The target was a DJ-1/PfpI domain-containing protein from Bacillales, possibly one domain of a longer chain. The site was a patch of loops and neighbouring helices that mixed polar groups with exposed hydrophobic side chains, and the binder was a nanobody. Every structure and binding effect described here was computed rather than measured.

Target sequence: MKKTAILLYPQFSEYELSVALSILMQGNKPSVTVGLNHQPIKGESGLSCLVDSSVDEIKFSEFDSLLLPGCMDVMTFIKEPKLTEFVKQVNSSETVIASISSSPLLLAKAGLLRGRKFTVGLTEEAIENLGVFEKENYSEDVVVKDGNIITARGRGFIRFGIEFGKALKLTFDESWYKE

Starting nanobody: QVQLVESGGGLVQAGDSLRLSCAASGRSSGTVADGWFRQALGKEREFVAVIKWVNDYTYYTDSVKGRFTISRDNAKNTVYLQMNSLKPEDTAVYYCARIRGGFQLAFIGTSDADYWGQGTQVTVSS

The predicted pose of the binder on its target:
Amino acid sequence: MKKTAILLYPQFSEYELSVALSILMQGNKPSVTVGLNHQPIKGESGLSCLVDSSVDEIKFSEFDSLLLPGCMDVMTFIKEPKLTEFVKQVNSSETVIASISSSPLLLAKAGLLRGRKFTVGLTEEAIENLGVFEKENYSEDVVVKDGNIITARGRGFIRFGIEFGKALKLTFDESWYKE
Amino acid sequence: QVQLVESGGGLVQAGDSLRLSCAASGRSSGTVADGWFRQALGKEREFVAVIKWVNDYTYYTDSVKGRFTISRDNAKNTVYLQMNSLKPEDTAVYYCARIRGGFQLAFIGTSDADYWGQGTQVTVSS
């Protein structure tokens, strides 16, 4: 069984991963946290994390999926070409990619959103000014699935996790995440 | 509702330092950070610096990096802006603010702040 890569960076949004991580656990899906390096990462709400691996150490053939939380500091996605390269190298026609809140920016920079419907947790002004999104394909829906790519707004983190688990064909009980 | 009062502004010469203070009283909801903004005459109010309440994480606009330092004293309910190596371009009214959760560090603007102080003038002569 191939692994899910969970890409982490400073100021990542912890809550956005919560349901997706729980579903990976229920489905017994092996996962690896990946950072730019091995230095401790602090999330936006203060959770301290040590990653399992770095972008420079990964064997891309071991992965069939990618999970990307949002980040309060989107300049990380713009100024760190190693993140863009990592996403490009993990991607294939069969790779399931789940990207929430601001992290679809990284997919856009990697060219993965060309011709695809998507959403992103950025203002319309930011979407226009960043210049890497195809505005005609932007949707205000909370979760958007187009082929192997799932994008979501931050407030959709429950549906996002459920759609990720379904796309991975995992066995899990959705009722854990419903009120 | 929170009231924010800035102090410490004044007239200084290029190269000088100033320390601004922002005393808070009362409560704010939905906010997660303290920030400083500034407005030069005839210009829009712009972001300067922010400090998140969680772990005192700081972020600065590029033009002040290395010169300005934002800090907090929770016991005094006060946020500070230490301004070193001041330039004439730093001349502005400086406002402290409380910033709503869910903001982007790279795109902080006035729409992200729910509470504002009255402002304090900083004038830097050449």

Residues are numbered sequentially along each chain, not by an antibody scheme. At the start, the binder's CDR2 lay against the target's Gln11, Glu44 and Ser45, and also reached Met72. CDR3 ran along target residues Cys71 to Met75 and extended to Leu122, Ala126 and Leu130.

After mutation of leucine 105 to phenylalanine in CDR3, the binder was predicted to bind more tightly. Both residues made a backbone-to-backbone hydrogen bond with the target's Met72 and packed against Met72 and Asp73. With the partners unchanged, the broader, flatter ring may simply have covered that surface better. This variant became the current lead.

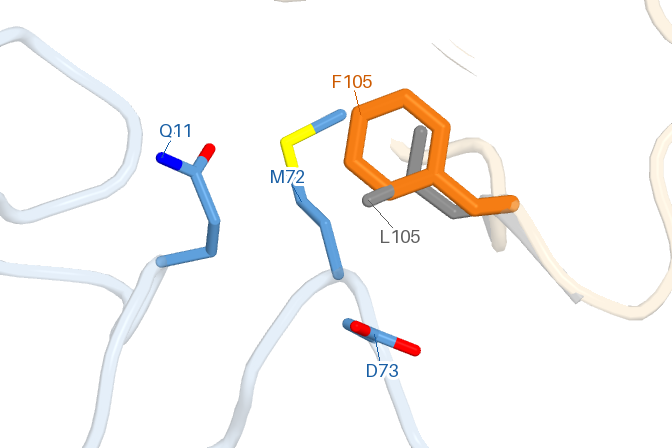
Leucine 105 to phenylalanine beside target Gln11, Met72 and Asp73, with the old side chain gray, the new one orange and target residues blue. The close-ups each come from a single predicted structure, whose polar contacts are dashed; a bond that most other predictions lack is treated as absent in the text.

Taking phenylalanine 105 to tryptophan was very harmful to modelled binding. The indole kept the same contacts, but the binder's Lys65 now lay near the target's Lys79. Perhaps the larger ring shifted the binder and brought these like charges together.

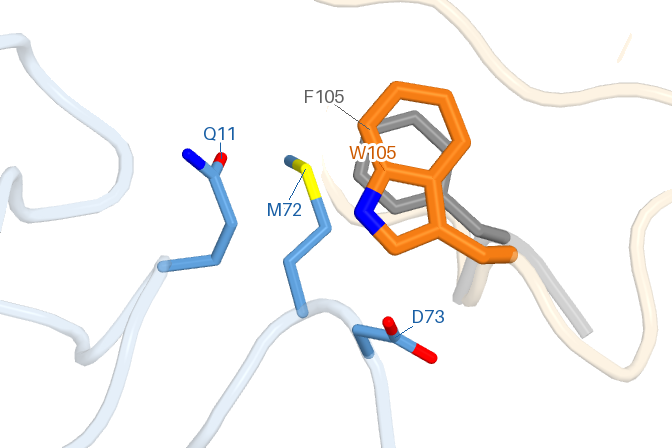
Phenylalanine 105 to tryptophan, with target Gln11, Met72 and Asp73.

With tyrosine 57 changed to phenylalanine in CDR2, the binder was expected to bind about as before. Tyrosine had packed against the target's Gln11, whereas phenylalanine only grazed it. The hydroxyl apparently contributed little at this stage, and the lead kept its tyrosine.

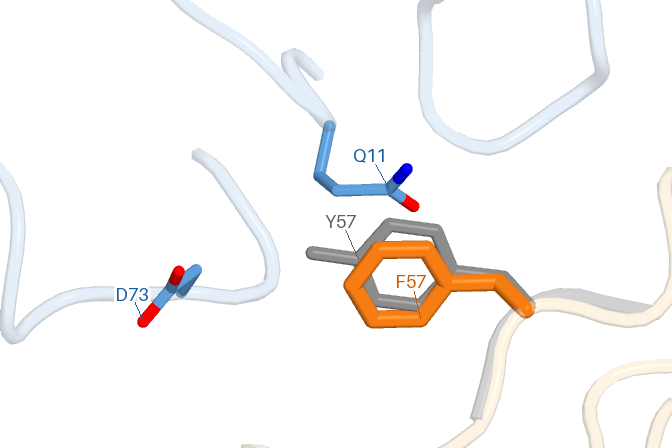
Tyrosine 57 to phenylalanine, with target Gln11 and Asp73.

Mutating phenylalanine 107 to glutamate in CDR3 sharply reduced predicted affinity. The ring had rested on the target's Val74, Ala126 and Leu130, a hydrophobic patch formed by helices. Glutamate left it to hydrogen-bond with Thr123, and binder Lys65 again approached target Lys79. The new polar contacts evidently could not repay the lost nonpolar burial.

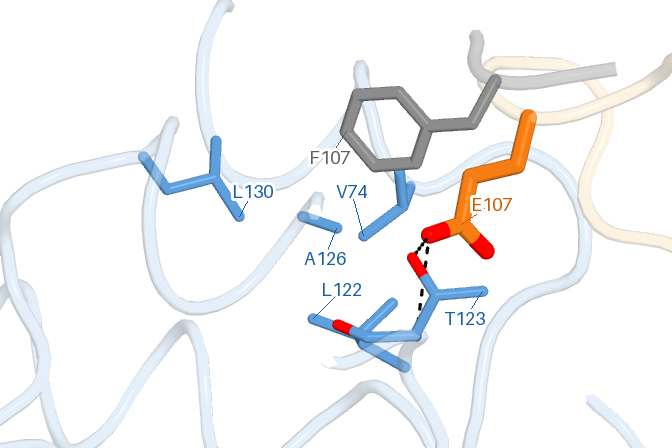
Phenylalanine 107 to glutamate, with target Val74, Leu122, Thr123, Ala126 and Leu130.

In a variant combining lysine 52 to asparagine, tryptophan 53 to glycine and glycine 101 to arginine, modelled engagement intensified. Asn52 kept lysine's hydrogen bonds to the target's Gln11 and Glu44 backbone but no longer packed on Met72. Position 53 had no stable contact either way, and Arg101 only brushed the target's Tyr15. Nearby, binder Asn55 gained hydrogen bonds to Gln11 and the Gly43 backbone, and binder Tyr57 settled against Asp73. CDR2 seemed better seated, though this variant alone could not apportion the credit. All three mutations entered the current lead.

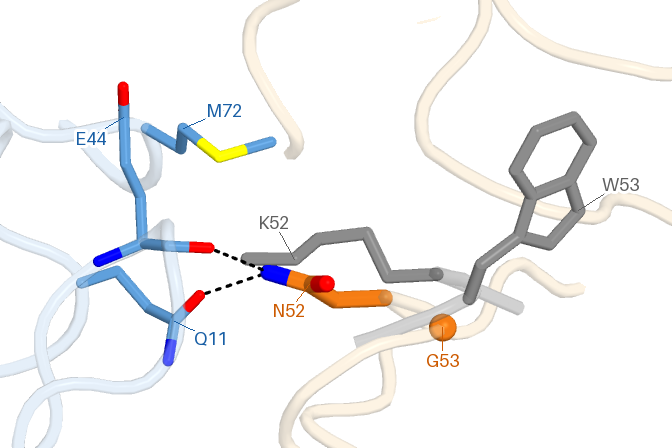
Lysine 52 to asparagine and tryptophan 53 to glycine, with target Gln11, Glu44 and Met72.

The predicted effect of returning phenylalanine 105 to leucine was weaker binding. Its own contacts persisted, while binder Tyr57 lost its packing on Asp73 and binder Gln104 picked up Leu122. The preference for phenylalanine thus held in the new background.

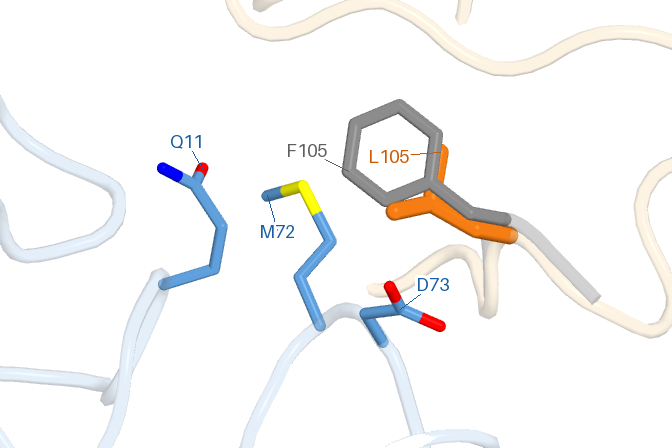
Phenylalanine 105 to leucine, with target Gln11, Met72 and Asp73.

After mutation of phenylalanine 105 to threonine, the binder was predicted to bind far more loosely. Threonine kept the backbone bond to Met72 and added a hydrogen bond to Asp73, but no longer packed against either. Here too, a polar contact seemed a poor substitute for covering the surface.

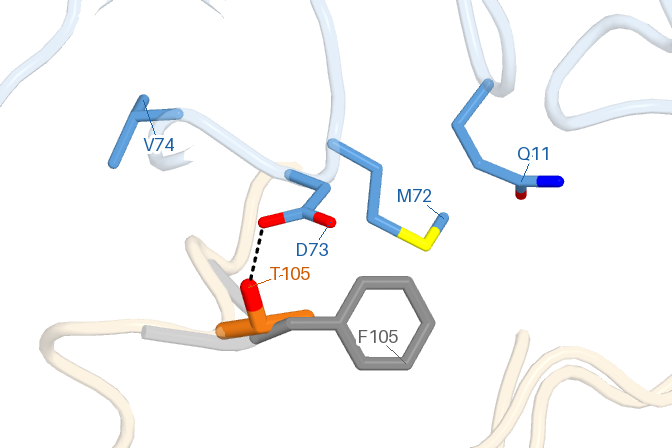
Phenylalanine 105 to threonine, with target Gln11, Met72, Asp73 and Val74.

Changing glutamine 104 to isoleucine in CDR3 was harmful to computed binding. Both side chains packed against the target's Met72 and Val74, but only glutamine hydrogen-bonded to the backbone of Cys71 and Val74. Isoleucine probably left those backbone groups covered without a partner.

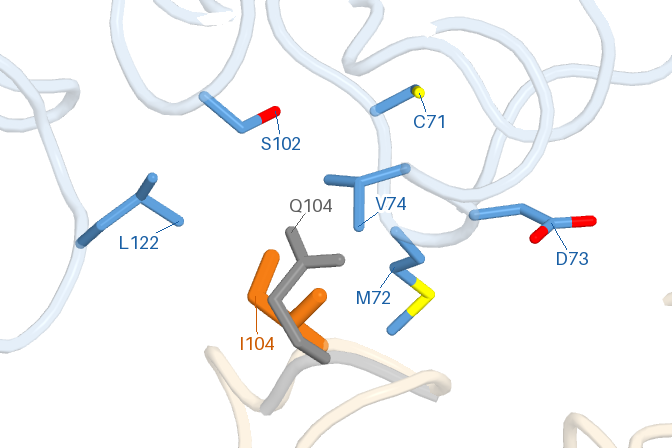
Glutamine 104 to isoleucine, with target Cys71, Met72, Asp73, Val74, Ser102 and Leu122.

With valine 54 changed to serine, phenylalanine 103 to leucine and phenylalanine 105 to leucine, the binder was expected to bind less readily. Ser54 still lay against the target's Ser45 and Leu105 kept its contacts, but Leu103 scarcely reached Met72. Binder Gln104 also lost its packing on Met72, and Phe107 its packing on Val74. Since Leu105 had been unfavorable alone, the other mutations could not be judged separately.

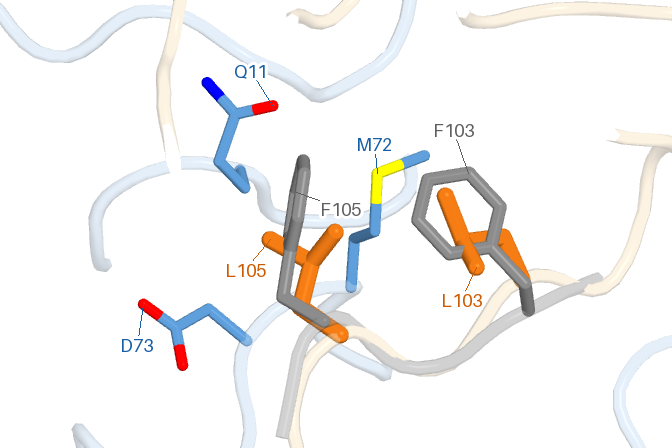
Phenylalanines 103 and 105 to leucine, with target Gln11, Met72 and Asp73.

Mutating alanine 106 to phenylalanine in CDR3 lowered predicted affinity. The ring touched the target's Met75, just as alanine had. Meanwhile, binder Gln104 lost its bond to Cys71 and its packing on Met72, and Asn55 lost its bond to Gln11. The extra bulk may have displaced its neighbours.

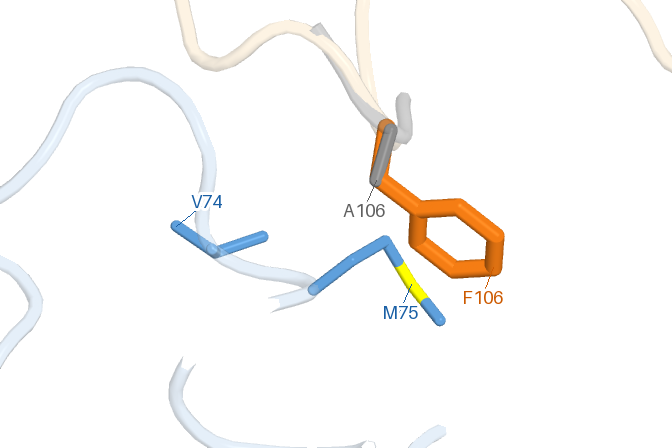
Alanine 106 to phenylalanine, with target Val74 and Met75.

In a variant combining asparagine 55 to aspartate, tyrosine 57 to arginine and phenylalanine 107 to tyrosine, modelled engagement waned drastically. In the lead, Asn55 had hydrogen-bonded to the target's Gln11 and Gly43, Tyr57 had packed on Gln11 and Asp73 and hydrogen-bonded to the latter, and Phe107 had covered the hydrophobic patch. The variant could not be placed reliably on the target, so no single mutation could be blamed.

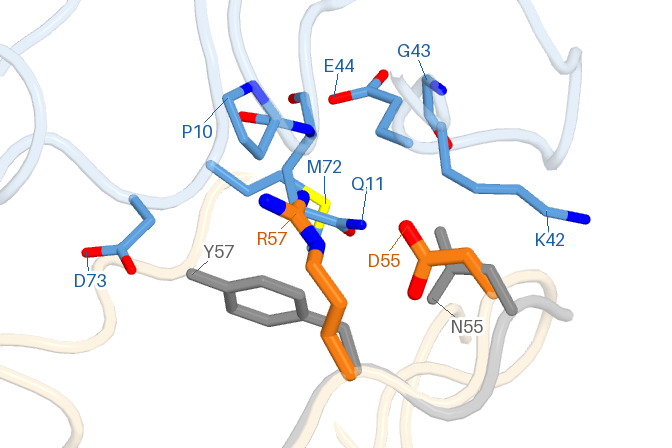
Tyrosine 57 to arginine and asparagine 55 to aspartate, laid onto the earlier design's pose, with target Pro10, Gln11, Lys42, Gly43, Glu44, Met72 and Asp73.

The computed effect of tyrosine 59 to histidine in CDR2 was stronger binding. Tyrosine had only skimmed the target's Asp73 and Met75, histidine made no lasting contact, and binder Asn55 lost its bond to Gln11. The contacts did not explain the gain, but this variant became the current lead.

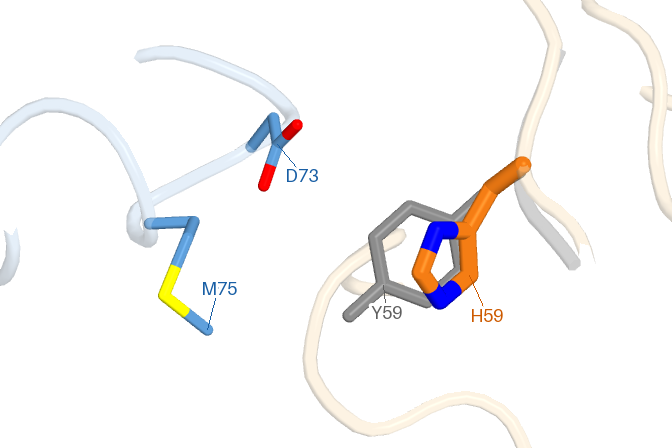
Tyrosine 59 to histidine, with target Asp73 and Met75.

After mutation of asparagine 52 to threonine, arginine 100 to asparagine and phenylalanine 105 to aspartate, the binder was predicted to bind much more loosely. No trustworthy binding geometry emerged. Arg100 had held no stable contact, but Asn52 had bonded to Gln11 and Glu44, and Phe105 had covered Met72 and Asp73. A carboxylate beside the target's Asp73 was a plausible culprit, though it was not tested alone.

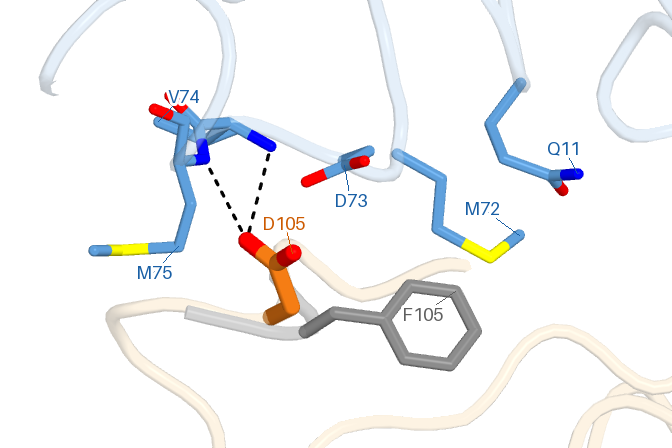
Phenylalanine 105 to aspartate, with target Gln11, Met72, Asp73, Val74 and Met75.

Returning asparagine 52 to lysine was very harmful to computed binding. Lysine kept the hydrogen bonds to Gln11 and the Glu44 backbone, and even added packing on Glu44 and Met72. Asparagine therefore mattered in this background, perhaps because it made the same bonds without confining a long, charged side chain.

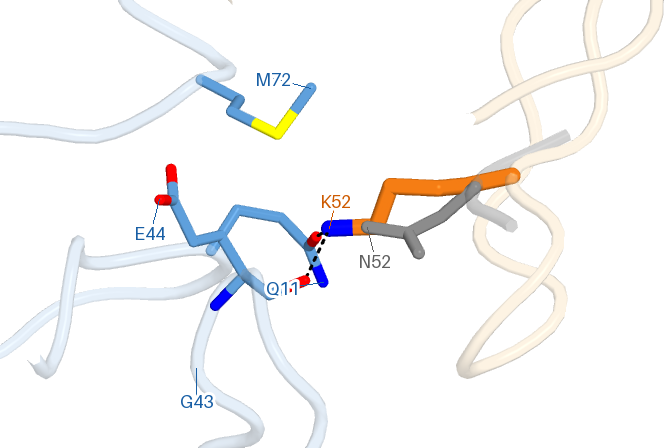
Asparagine 52 to lysine, with target Gln11, Gly43, Glu44 and Met72.

With phenylalanine 107 changed to valine, the binder was expected to bind less readily. Valine lost steady contact with the target's Val74, Ala126 and Leu130. Being hydrophobic was apparently not enough without the length to reach the patch.

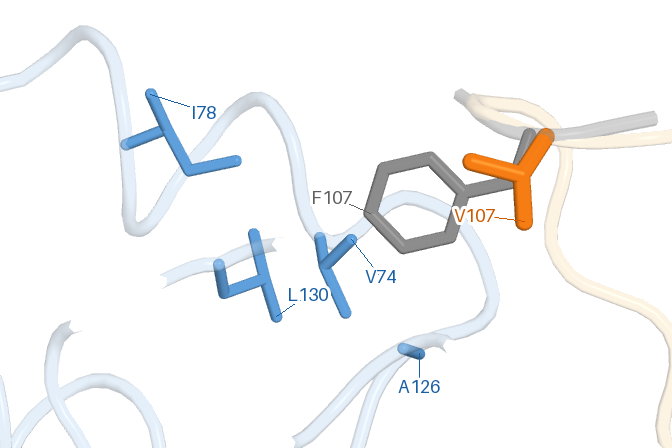
Phenylalanine 107 to valine, with target Val74, Ile78, Ala126 and Leu130.

Mutating tyrosine 57 to tryptophan greatly reduced predicted affinity. The indole retained tyrosine's packing on Gln11 and Asp73 and the hydrogen bond to Asp73, and it also reached Pro10. Binder Arg101 even gained a salt bridge to the target's Glu44. These contacts did not account for the loss, although the larger ring may have fitted awkwardly.

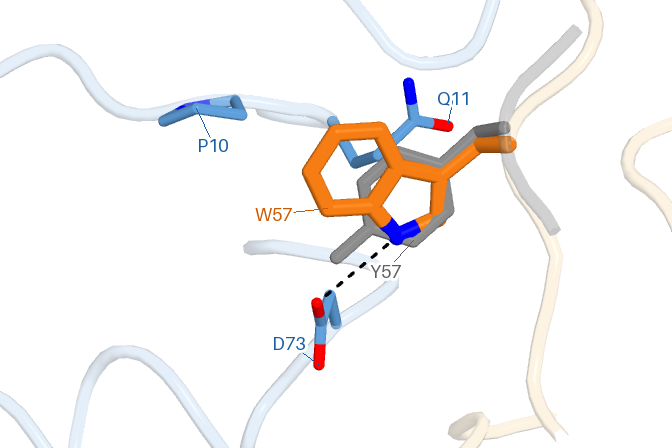
Tyrosine 57 to tryptophan, with target Pro10, Gln11 and Asp73.

In the tyrosine 57 to aspartate variant, modelled engagement waned steeply. Asp57 packed against and hydrogen-bonded to the target's Gln11, and binder Asn55 regained its bond there, but position 57 lost all contact with Asp73. Removing the ring and placing a negative charge near that aspartate probably both counted against it.

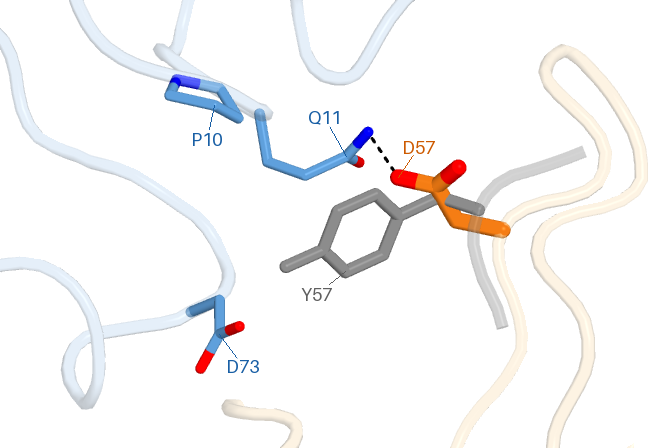
Tyrosine 57 to aspartate, with target Pro10, Gln11 and Asp73.

The best design overall was the His59 variant, which also carried Asn52, Gly53, Arg101 and Phe105. It was predicted to bind far better than the starting nanobody, with a confidently modelled interface.

Final nanobody: QVQLVESGGGLVQAGDSLRLSCAASGRSSGTVADGWFRQALGKEREFVAVINGVNDYTHYTDSVKGRFTISRDNAKNTVYLQMNSLKPEDTAVYYCARIRRGFQFAFIGTSDADYWGQGTQVTVSS

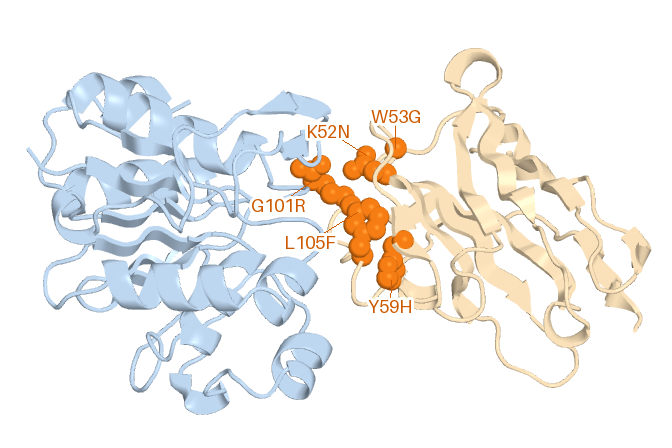
The whole final complex, with the target pale blue, the binder pale orange and side chains that differ from the start shown as orange spheres.

Taken together, the predictions favored a CDR3 that followed the target's Cys71 to Met75 stretch closely. That meant Gln104 bonding to the target backbone, Phe105 covering Met72 and Asp73, a small residue at 106 against Met75, and Phe107 reaching Val74, Ala126 and Leu130. Phe103 added packing on Met72 but was never changed alone. In CDR2, they favored a short, neutral amide at 52 for Gln11 and the Glu44 backbone, and a single aromatic ring at 57, where tyrosine spanned Gln11 and Asp73. Val54 and Asn55 met the target's Ser45 and Gly43, and histidine was preferred at 59 for reasons that remained unclear.

The predictions argued against tryptophan at 57 or 105, a bulky ring at 106, lysine at 52, acidic residues at 57 or 107, shrinking Phe105 or Phe107, and removing the amide at 104. Extra contacts often accompanied weaker predicted binding, so the size and chemistry of each side chain seemed a better guide than how much it touched.